Designing a minibinder for a DUF1573 protein

The target is a DUF1573 domain-containing protein from Bacteroidota: MKRDIQLYLIILTVALTGCAGRTQKGSGNSLSSDTGKAVLTFREYEHLFGKVNEGEKAGCIFTFENTGTSDLVILAATTTCGCTVPEYDRKPVSPGETGKLEVIFDTSGRSGIQSKIITVRSNAVNPVVLLKITAEVINSNNN

The starting binder has three helices and 63 residues: QLERWFSREERNRMVREMERPGMSSSDARAFLRQRARQEESPEEFLRWFRDWLADAWEAAQQQ

The two are predicted to dock like this:
């Protein structure tokens, strides 16, 4: 009699604990289910504007592809100065799809060879990609 | 081409330098190959590489 009641109470406790434990450990299964990896692949790593007149805004587009097996998200694109403005879609990019990163360089107040690094951060297995732009800024005053 | 201009050890060293600011080995190699196709001499390639390192160092200091 008393042993049967104690076994019944033990069974009820284990059932509740098991469900809660599995729910909290579900992150392991979710992490295992998300074994796909995003891969950020650029077609070009450098853009050469050539000669640009001082005061002009020079623009280019870096095309990238998600060559991985899960969604790619661009988290940030930064540069060394505010004269270079990266713009990009914040929406996830599905495997095999492409995206664009637009870069505008304002040449005002600059002269000669100018180069800038754009640091692109993402959720990819290659989480940091460095891109470079280069321009030769021509000033009319130097003629 | 990189392989005609630089030994395996020299190429690996350049890749390691590009990894310091965070590029993957495969991205670094792709970048170096892409740039080498645009250069006519190893001397101009090395000048470009030094400029790239300086730019990457500057970018890293401002993060």
């Amino acid at each position: 009699m008393k042993r049967d009641i104690q076994l019944y109470l033990i069974i009820l406790t284990v059932a509740l604990t098991g469900c809660a434990g599995r729910t909290q450990k579900g992150s392991g299964n979710s992490l295992s289910s998300d074994t796909g990896k995003a891969v950020l692949t650029f077609r070009e790593y450098e853009h050469l504007f050539g000669k640009v007149n001082e005061g002009e805004k020079a623009g280019c587009i870096f095309t990238f592809e998600n060559t991985g097996t899960s969604d790619l998200v661009i988290l940030a694109a930064t540069t060394t100065c505010g004269c270079t403005v990266p713009e990009y879609d914040r929406k996830p990019v599905s495997p095999g799809e492409t995206g664009k990163l637009e870069v505008i360089f304002d040449t005002s107040g600059r002269s000669g060879i100018q180069s800038k690094i754009i640091t692109v951060r993402s959720n990819a297995v290659n989480p940091v990609v460095l891109l470079k732009i280069t321009a030769e800024v021509i000033n009319s005053n130097n003629n | 081409q990189l392989e005609r201009w630089f030994s395996r050890e020299e190429r690996n060293r350049m890749v390691r330098e590009m990894e310091r600011p965070g590029m993957s080995s495969s991205d670094a190699r792709a970048f170096l190959r892409q740039r080498a196709r645009q250069e006519e001499s190893p001397e101009e390639f090395l000048r470009w590489f030094r400029d790239w390192l300086a730019d990457a160092w500057e970018a890293a200091q401002q993060q």

The site lies on the target's strands and adjoining loops. The binder's second helix covers target Tyr45 and Glu46, while its third rests on the hydrophobic target residues Ile117 and Leu130, near Ser115 and Lys132. All structures and binding outcomes here are computed, not measured. Each design adds mutations to the incumbent, the best binder so far.

1. Does Ala30Gly/Phe31Met give the target a stronger predicted partner than the starting binder? Result: No, a much weaker one. Both original helix 2 residues rest against target Tyr45, and Phe31 also meets target Glu46. The mutant cannot be placed reliably. Glycine may loosen the helix, while methionine lacks a flat ring for packing.

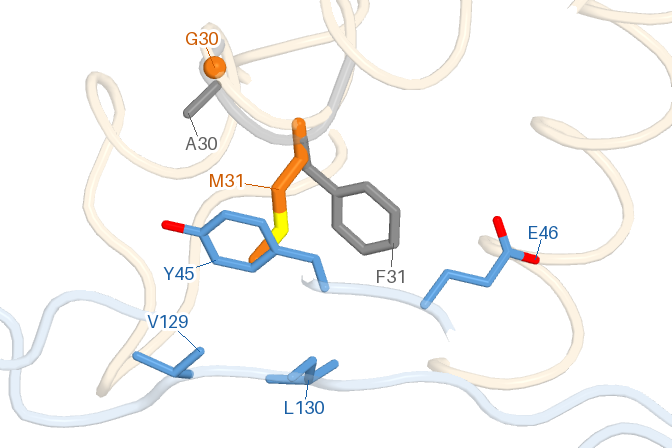
Ala30Gly/Phe31Met, with old side chains in gray, new ones in orange, and target Tyr45, Glu46, Val129 and Leu130 in blue. Only one of the repeated predictions is pictured each time, with dashes for its possible hydrogen bonds; some don't hold up in repeat predictions, and the text doesn't count them.

2. True or false: Ser25Ala/Gln38Arg boosts predicted affinity? Result: True, it rises sharply, making this the incumbent. On helix 2, Gln38 only grazes target Glu46 and Leu48, whereas the longer, positive arginine forms a salt bridge with the first and packs against the second. That plausibly explains the gain, although binder position 25, which has no steady contact either way, could contribute.

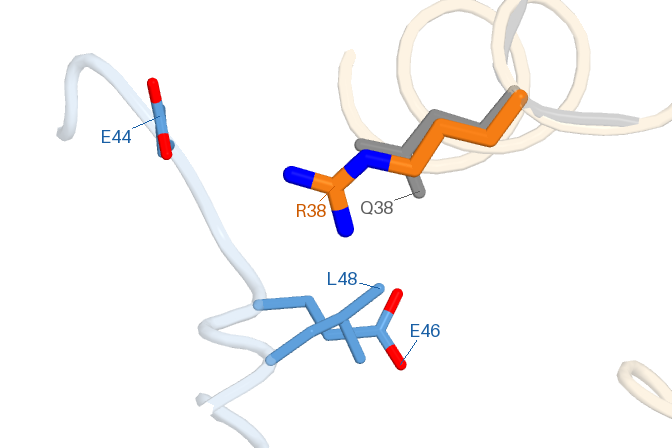
Gln38Arg beside target Glu44, Glu46 and Leu48.

3. Is the binder predicted to bind better with Gly22Glu/Arg38Trp? Result: No, far worse. No dependable pose emerges. Tryptophan cannot reproduce arginine's charge pairing with target Glu46, and the binder loop that brushes target Val128 may need the flexibility of Gly22.

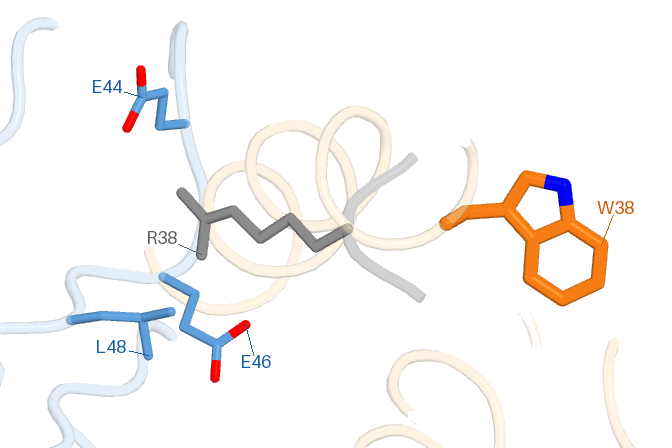
Arg38Trp beside target Glu44, Glu46 and Leu48.

4. What's the likely effect of Phe31Trp/Asp55Val? Result: A large predicted loss in binding. On helix 3, Asp55 hydrogen-bonds to target Ser115, touches Ile117 and pairs with Lys132. Valine can make neither polar contact, and tryptophan may crowd target Tyr45, but the mutant's placement is too uncertain to tell.

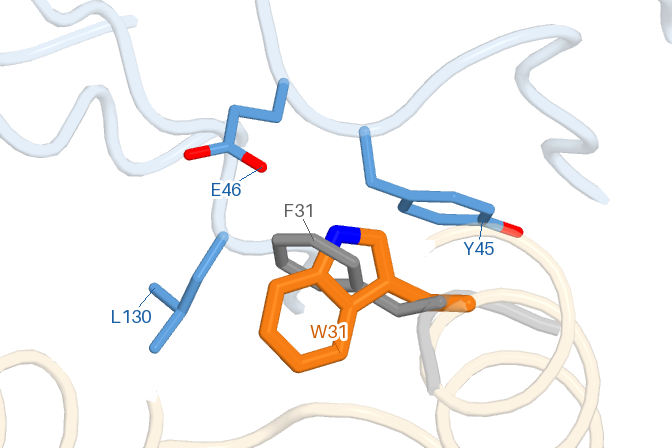
Phe31Trp near target Tyr45, Glu46 and Leu130.

5. Good or bad for predicted binding: Met23Phe/Ala59Thr? Result: Very bad. The binder's loop residue Met23 nestles against target Tyr45 and Leu130, and Ala59 on helix 3 meets target Ile117. The mutant finds no convincing fit, perhaps because these spots cannot accommodate a rigid ring or a branched side chain.

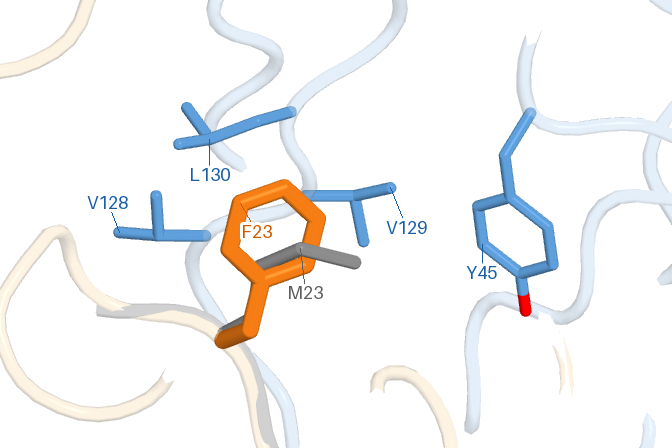
Met23Phe among target Tyr45, Val128, Val129 and Leu130.

6. Does Asp27Leu/Ala59Leu make a stronger modelled partner than the incumbent? Result: No, a far weaker one. Asp27 on helix 2 hydrogen-bonds to target Tyr45 and Asn126, which leucine's side chain cannot do. The other leucine may be too bulky beside target Ile117, though no reliable pose confirms this.

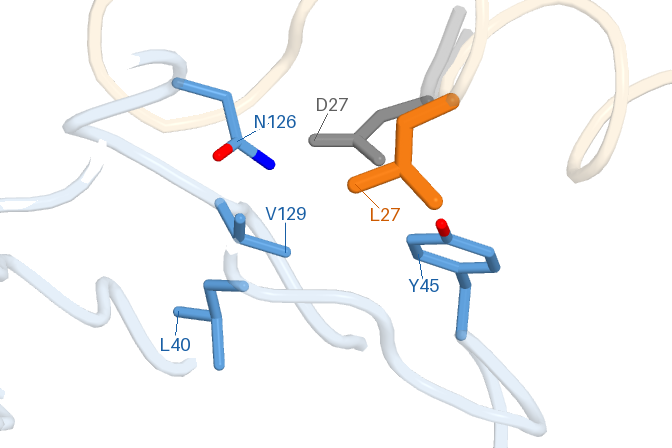
Asp27Leu near target Leu40, Tyr45, Asn126 and Val129.

7. True or false: Phe31His/Trp52Leu raises computed affinity? Result: False; it falls steeply. In the incumbent, Phe31 covers target Tyr45 and Glu46, and Trp52 on helix 3 leans on target Leu130. Making one ring polar and removing the other probably weakens hydrophobic packing, but the new pose is unresolved.

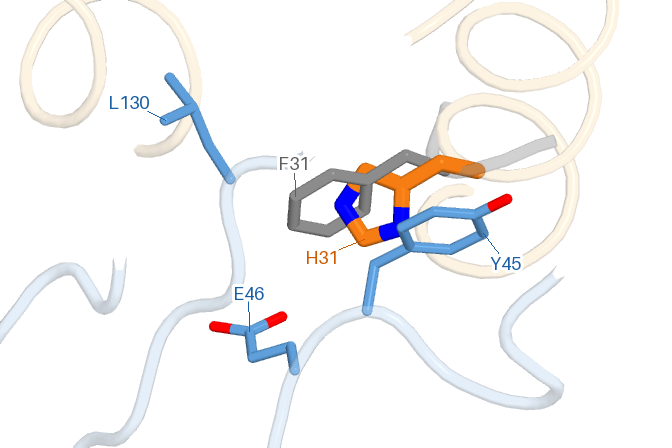
Phe31His near target Tyr45, Glu46 and Leu130.

8. Is binding expected to be better with Asp51Glu/Ala60Leu? Result: Yes, better, and this becomes the incumbent. Both positions lie on helix 3. Before and after, residue 51 merely skims target Lys132 and residue 60 has no lasting contact. Binder Trp52 gains packing against target Lys132. The mutated residues' contacts don't explain the improvement; a steadier helix might.

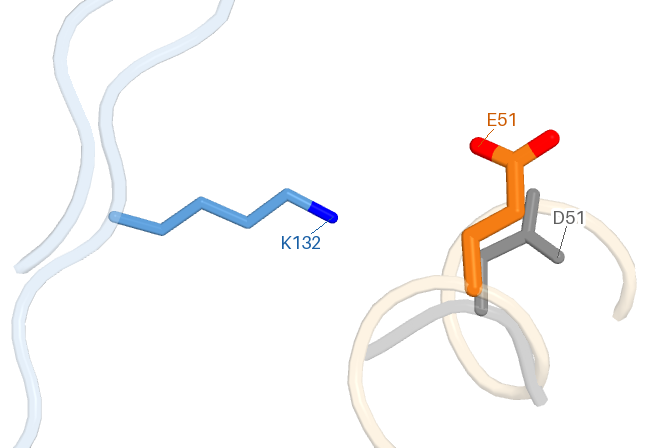
Asp51Glu beside target Lys132.

9. What is Phe31Met/Trp52Phe likely to do? Result: Predicted binding drops heavily. Binder residue 31 keeps target Tyr45 but loses Glu46, while binder residue 52 keeps target Leu130 and trades Lys132 for Ile117. Binder Asp55 also loses its hydrogen bond to target Ser115. Either mutation could be responsible.

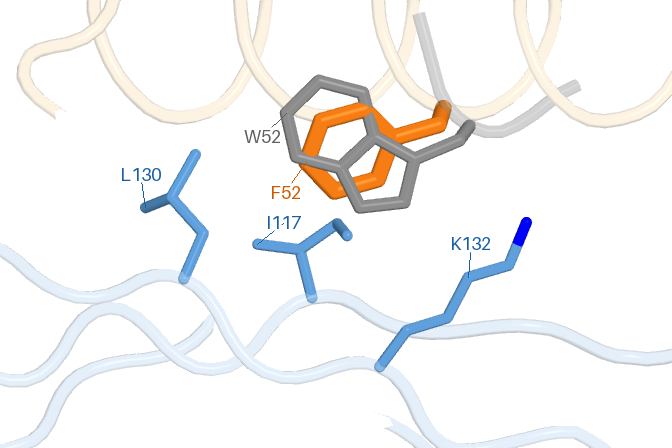
Trp52Phe near target Ile117, Leu130 and Lys132.

10. Good or bad for modelled binding: Ala30Gly/Phe31Met on the current incumbent? Result: Very bad again. Both residues being replaced still lie against target Tyr45, and the mutant again has no trustworthy pose. The mutations adopted since design 1 apparently cannot compensate.

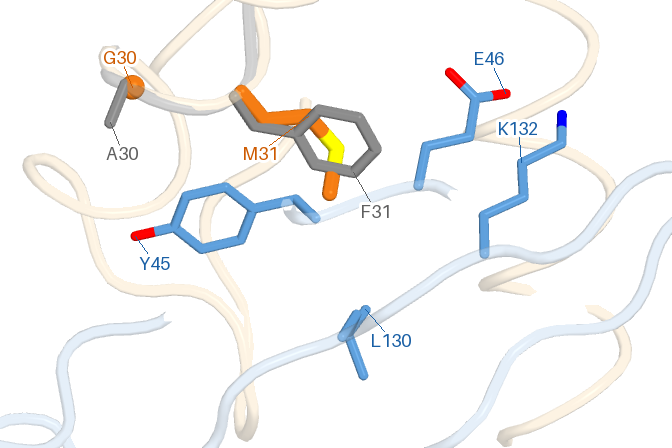
Ala30Gly/Phe31Met near target Tyr45, Glu46, Leu130 and Lys132.

11. Does Trp5Phe/Phe31Met offer the target a stronger predicted partner? Result: No, a much weaker one. Its placement is uncertain. Trp5, in a binder loop, has no stable target contact, so suspicion falls on losing the ring against target Tyr45 and Glu46, though Trp5 could support the binder's fold.

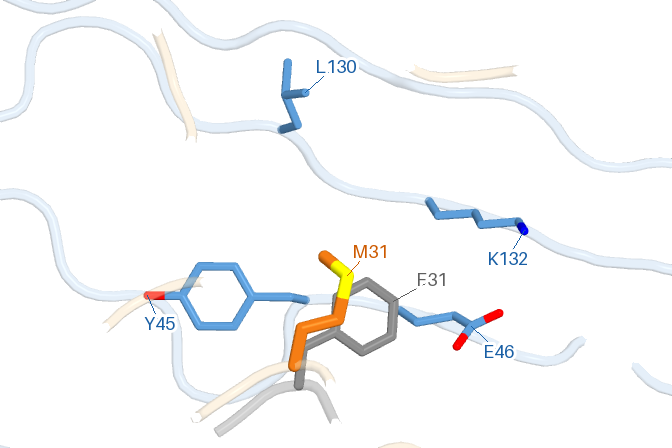
Phe31Met near target Tyr45, Glu46, Leu130 and Lys132.

12. True or false: Trp52Gln/Gln62Leu increases expected affinity? Result: False; it drops a long way. Binder Trp52 presses against target Leu130 and Lys132, whereas binder Gln62 hardly reaches target Thr80. The mutant lacks a clear pose, and replacing the broad ring with a polar amide seems the likelier cause.

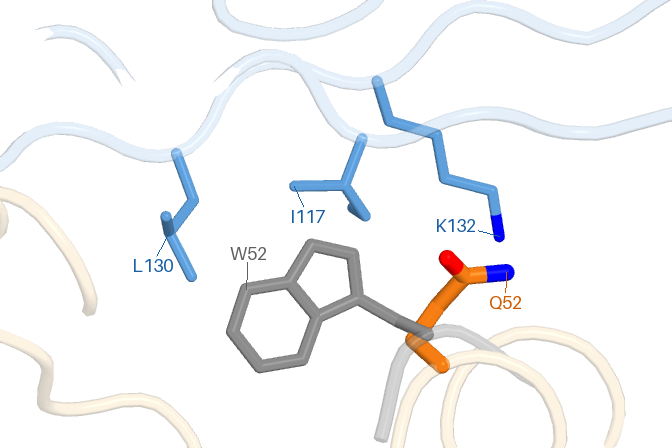
Trp52Gln near target Ile117, Leu130 and Lys132.

13. Is the binder predicted to hold on better with Arg38Lys/Ala56Val? Result: No, much worse. In this incumbent, Arg38 rests on target Leu48 without its earlier salt bridge, and Ala56 on helix 3 brushes target Ile117 and Leu130. Although the charge is retained, no reliable pose appears. Arginine's shape may matter, or valine may crowd the interface.

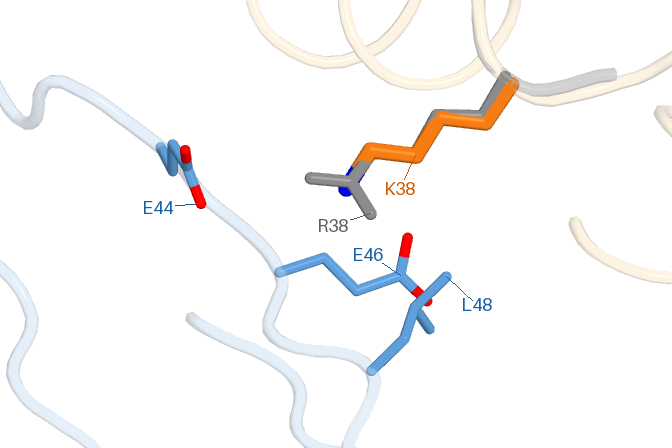
Arg38Lys beside target Glu44, Glu46 and Leu48.

14. What should we expect from Pro21Leu/Ala30Gly? Result: A large loss in computed binding. Residue 21 on helix 1 stays against target Leu130, but Gly30 scarcely reaches target Tyr45, and binder Asp55 loses its hydrogen bond to target Ser115. Alanine's methyl group may supply both packing and helix stability.

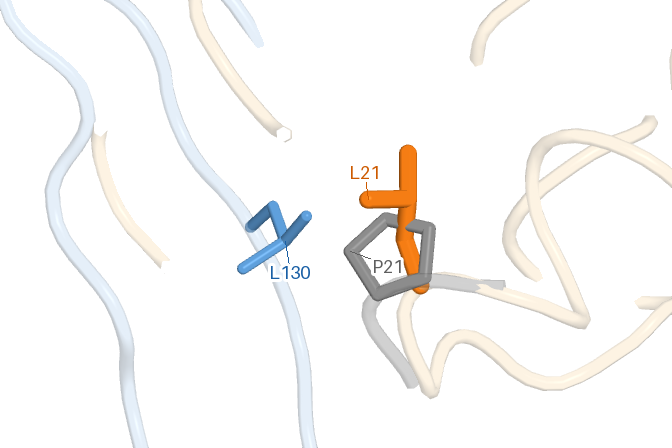
Pro21Leu beside target Leu130.

15. Good or bad for predicted binding: Met23Ala/Gln62His? Result: Very bad. The mutant cannot be positioned with confidence. Alanine is probably too short to span target Tyr45 and Leu130 as methionine does, although the helix 3 change near target Thr80 may also cost something.

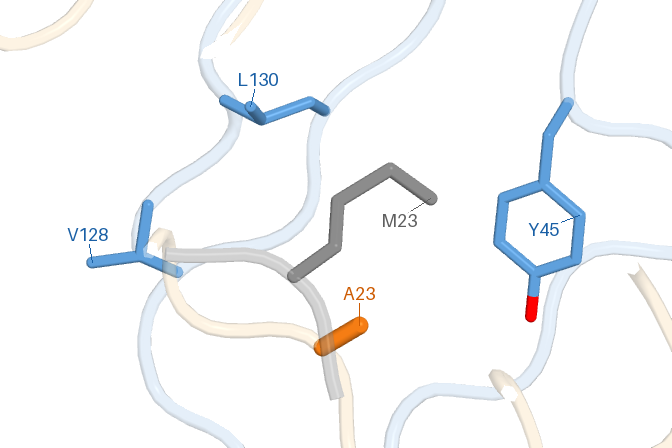
Met23Ala among target Tyr45, Val128 and Leu130.

16. Does Pro21Leu/Trp52Phe make a stronger predicted partner than the incumbent? Result: Yes, a stronger one, and both mutations are kept. Leu21 maintains contact with target Leu130, while Phe52 packs against target Ile117 and Leu130 instead of Leu130 and Lys132, plausibly a better hydrophobic match. This points to Phe31Met and Ala30Gly as the liabilities in designs 9 and 14, though mutations need not act independently.

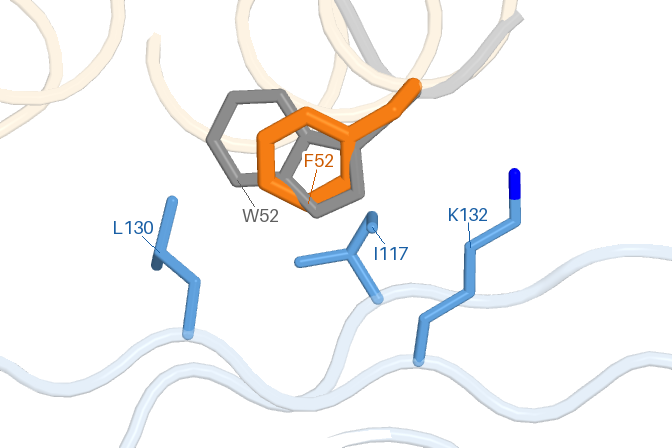
Trp52Phe near target Ile117, Leu130 and Lys132.

17. True or false: Phe31His/Ala59Glu lifts modelled affinity? Result: False; it falls sharply. The binder shifts. Its Glu59 keeps target Ile117 and adds packing and hydrogen bonds with Thr80, which binder Gln62 now also rests against. Binder His31 retains target Tyr45 but loses Glu46. The added contacts apparently cannot offset the altered ring or the shifted pose.

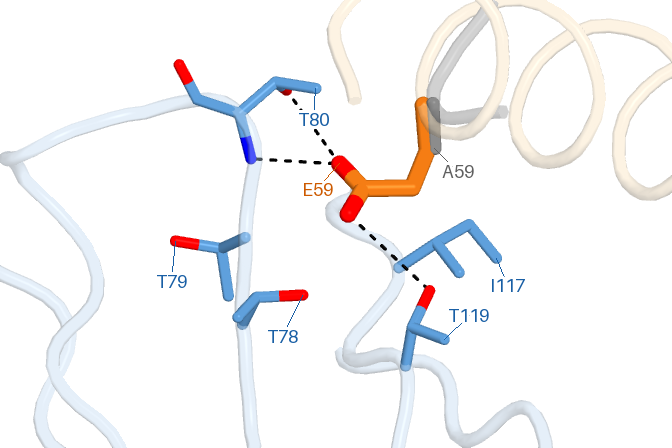
Ala59Glu near target Thr78, Thr80, Ile117 and Thr119.

The best binder overall is design 16, which carries Pro21Leu/Ser25Ala/Gln38Arg/Asp51Glu/Trp52Phe/Ala60Leu. It is predicted to bind far better than the start, with a confidently modelled interface.

Its sequence is: QLERWFSREERNRMVREMERLGMSASDARAFLRQRARREESPEEFLRWFREFLADAWEALQQQ

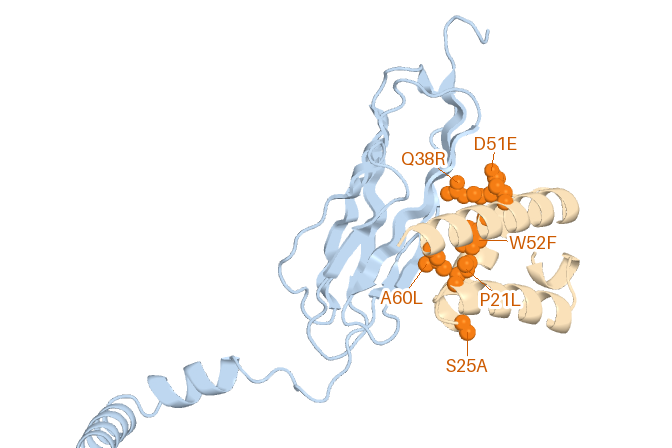
The final complex, with the target in pale blue, the binder in pale orange and the mutated side chains as orange spheres.

So what does this target want? The predictions favor close packing around target Tyr45, supplied by the binder's flexible Met23, small Ala30 and aromatic Phe31. Polar binder residues surround them: Asp27 hydrogen-bonds to target Tyr45 and Asn126, Gln34 holds the target backbone at Arg43 and Tyr45, and Arg35 and Trp48 engage target Glu46. Arginine is favored at binder position 38, beside target Leu48.

Over target Ile117 and Leu130, the predictions favor nonpolar binder side chains: Leu21 together with Phe52, and a small Ala59. Binder Asp55 also rests on target Ile117, but its initial polar contacts are absent from the final model, so they appear dispensable.

The changes to avoid, as far as these predictions go, are glycine at binder position 30, methionine, histidine or tryptophan at 31, and the tested departures from Met23, Asp27, Arg38, Asp55, Ala59 or an aromatic ring at 52. Because every mutation comes paired with another, each single-position preference remains an inference.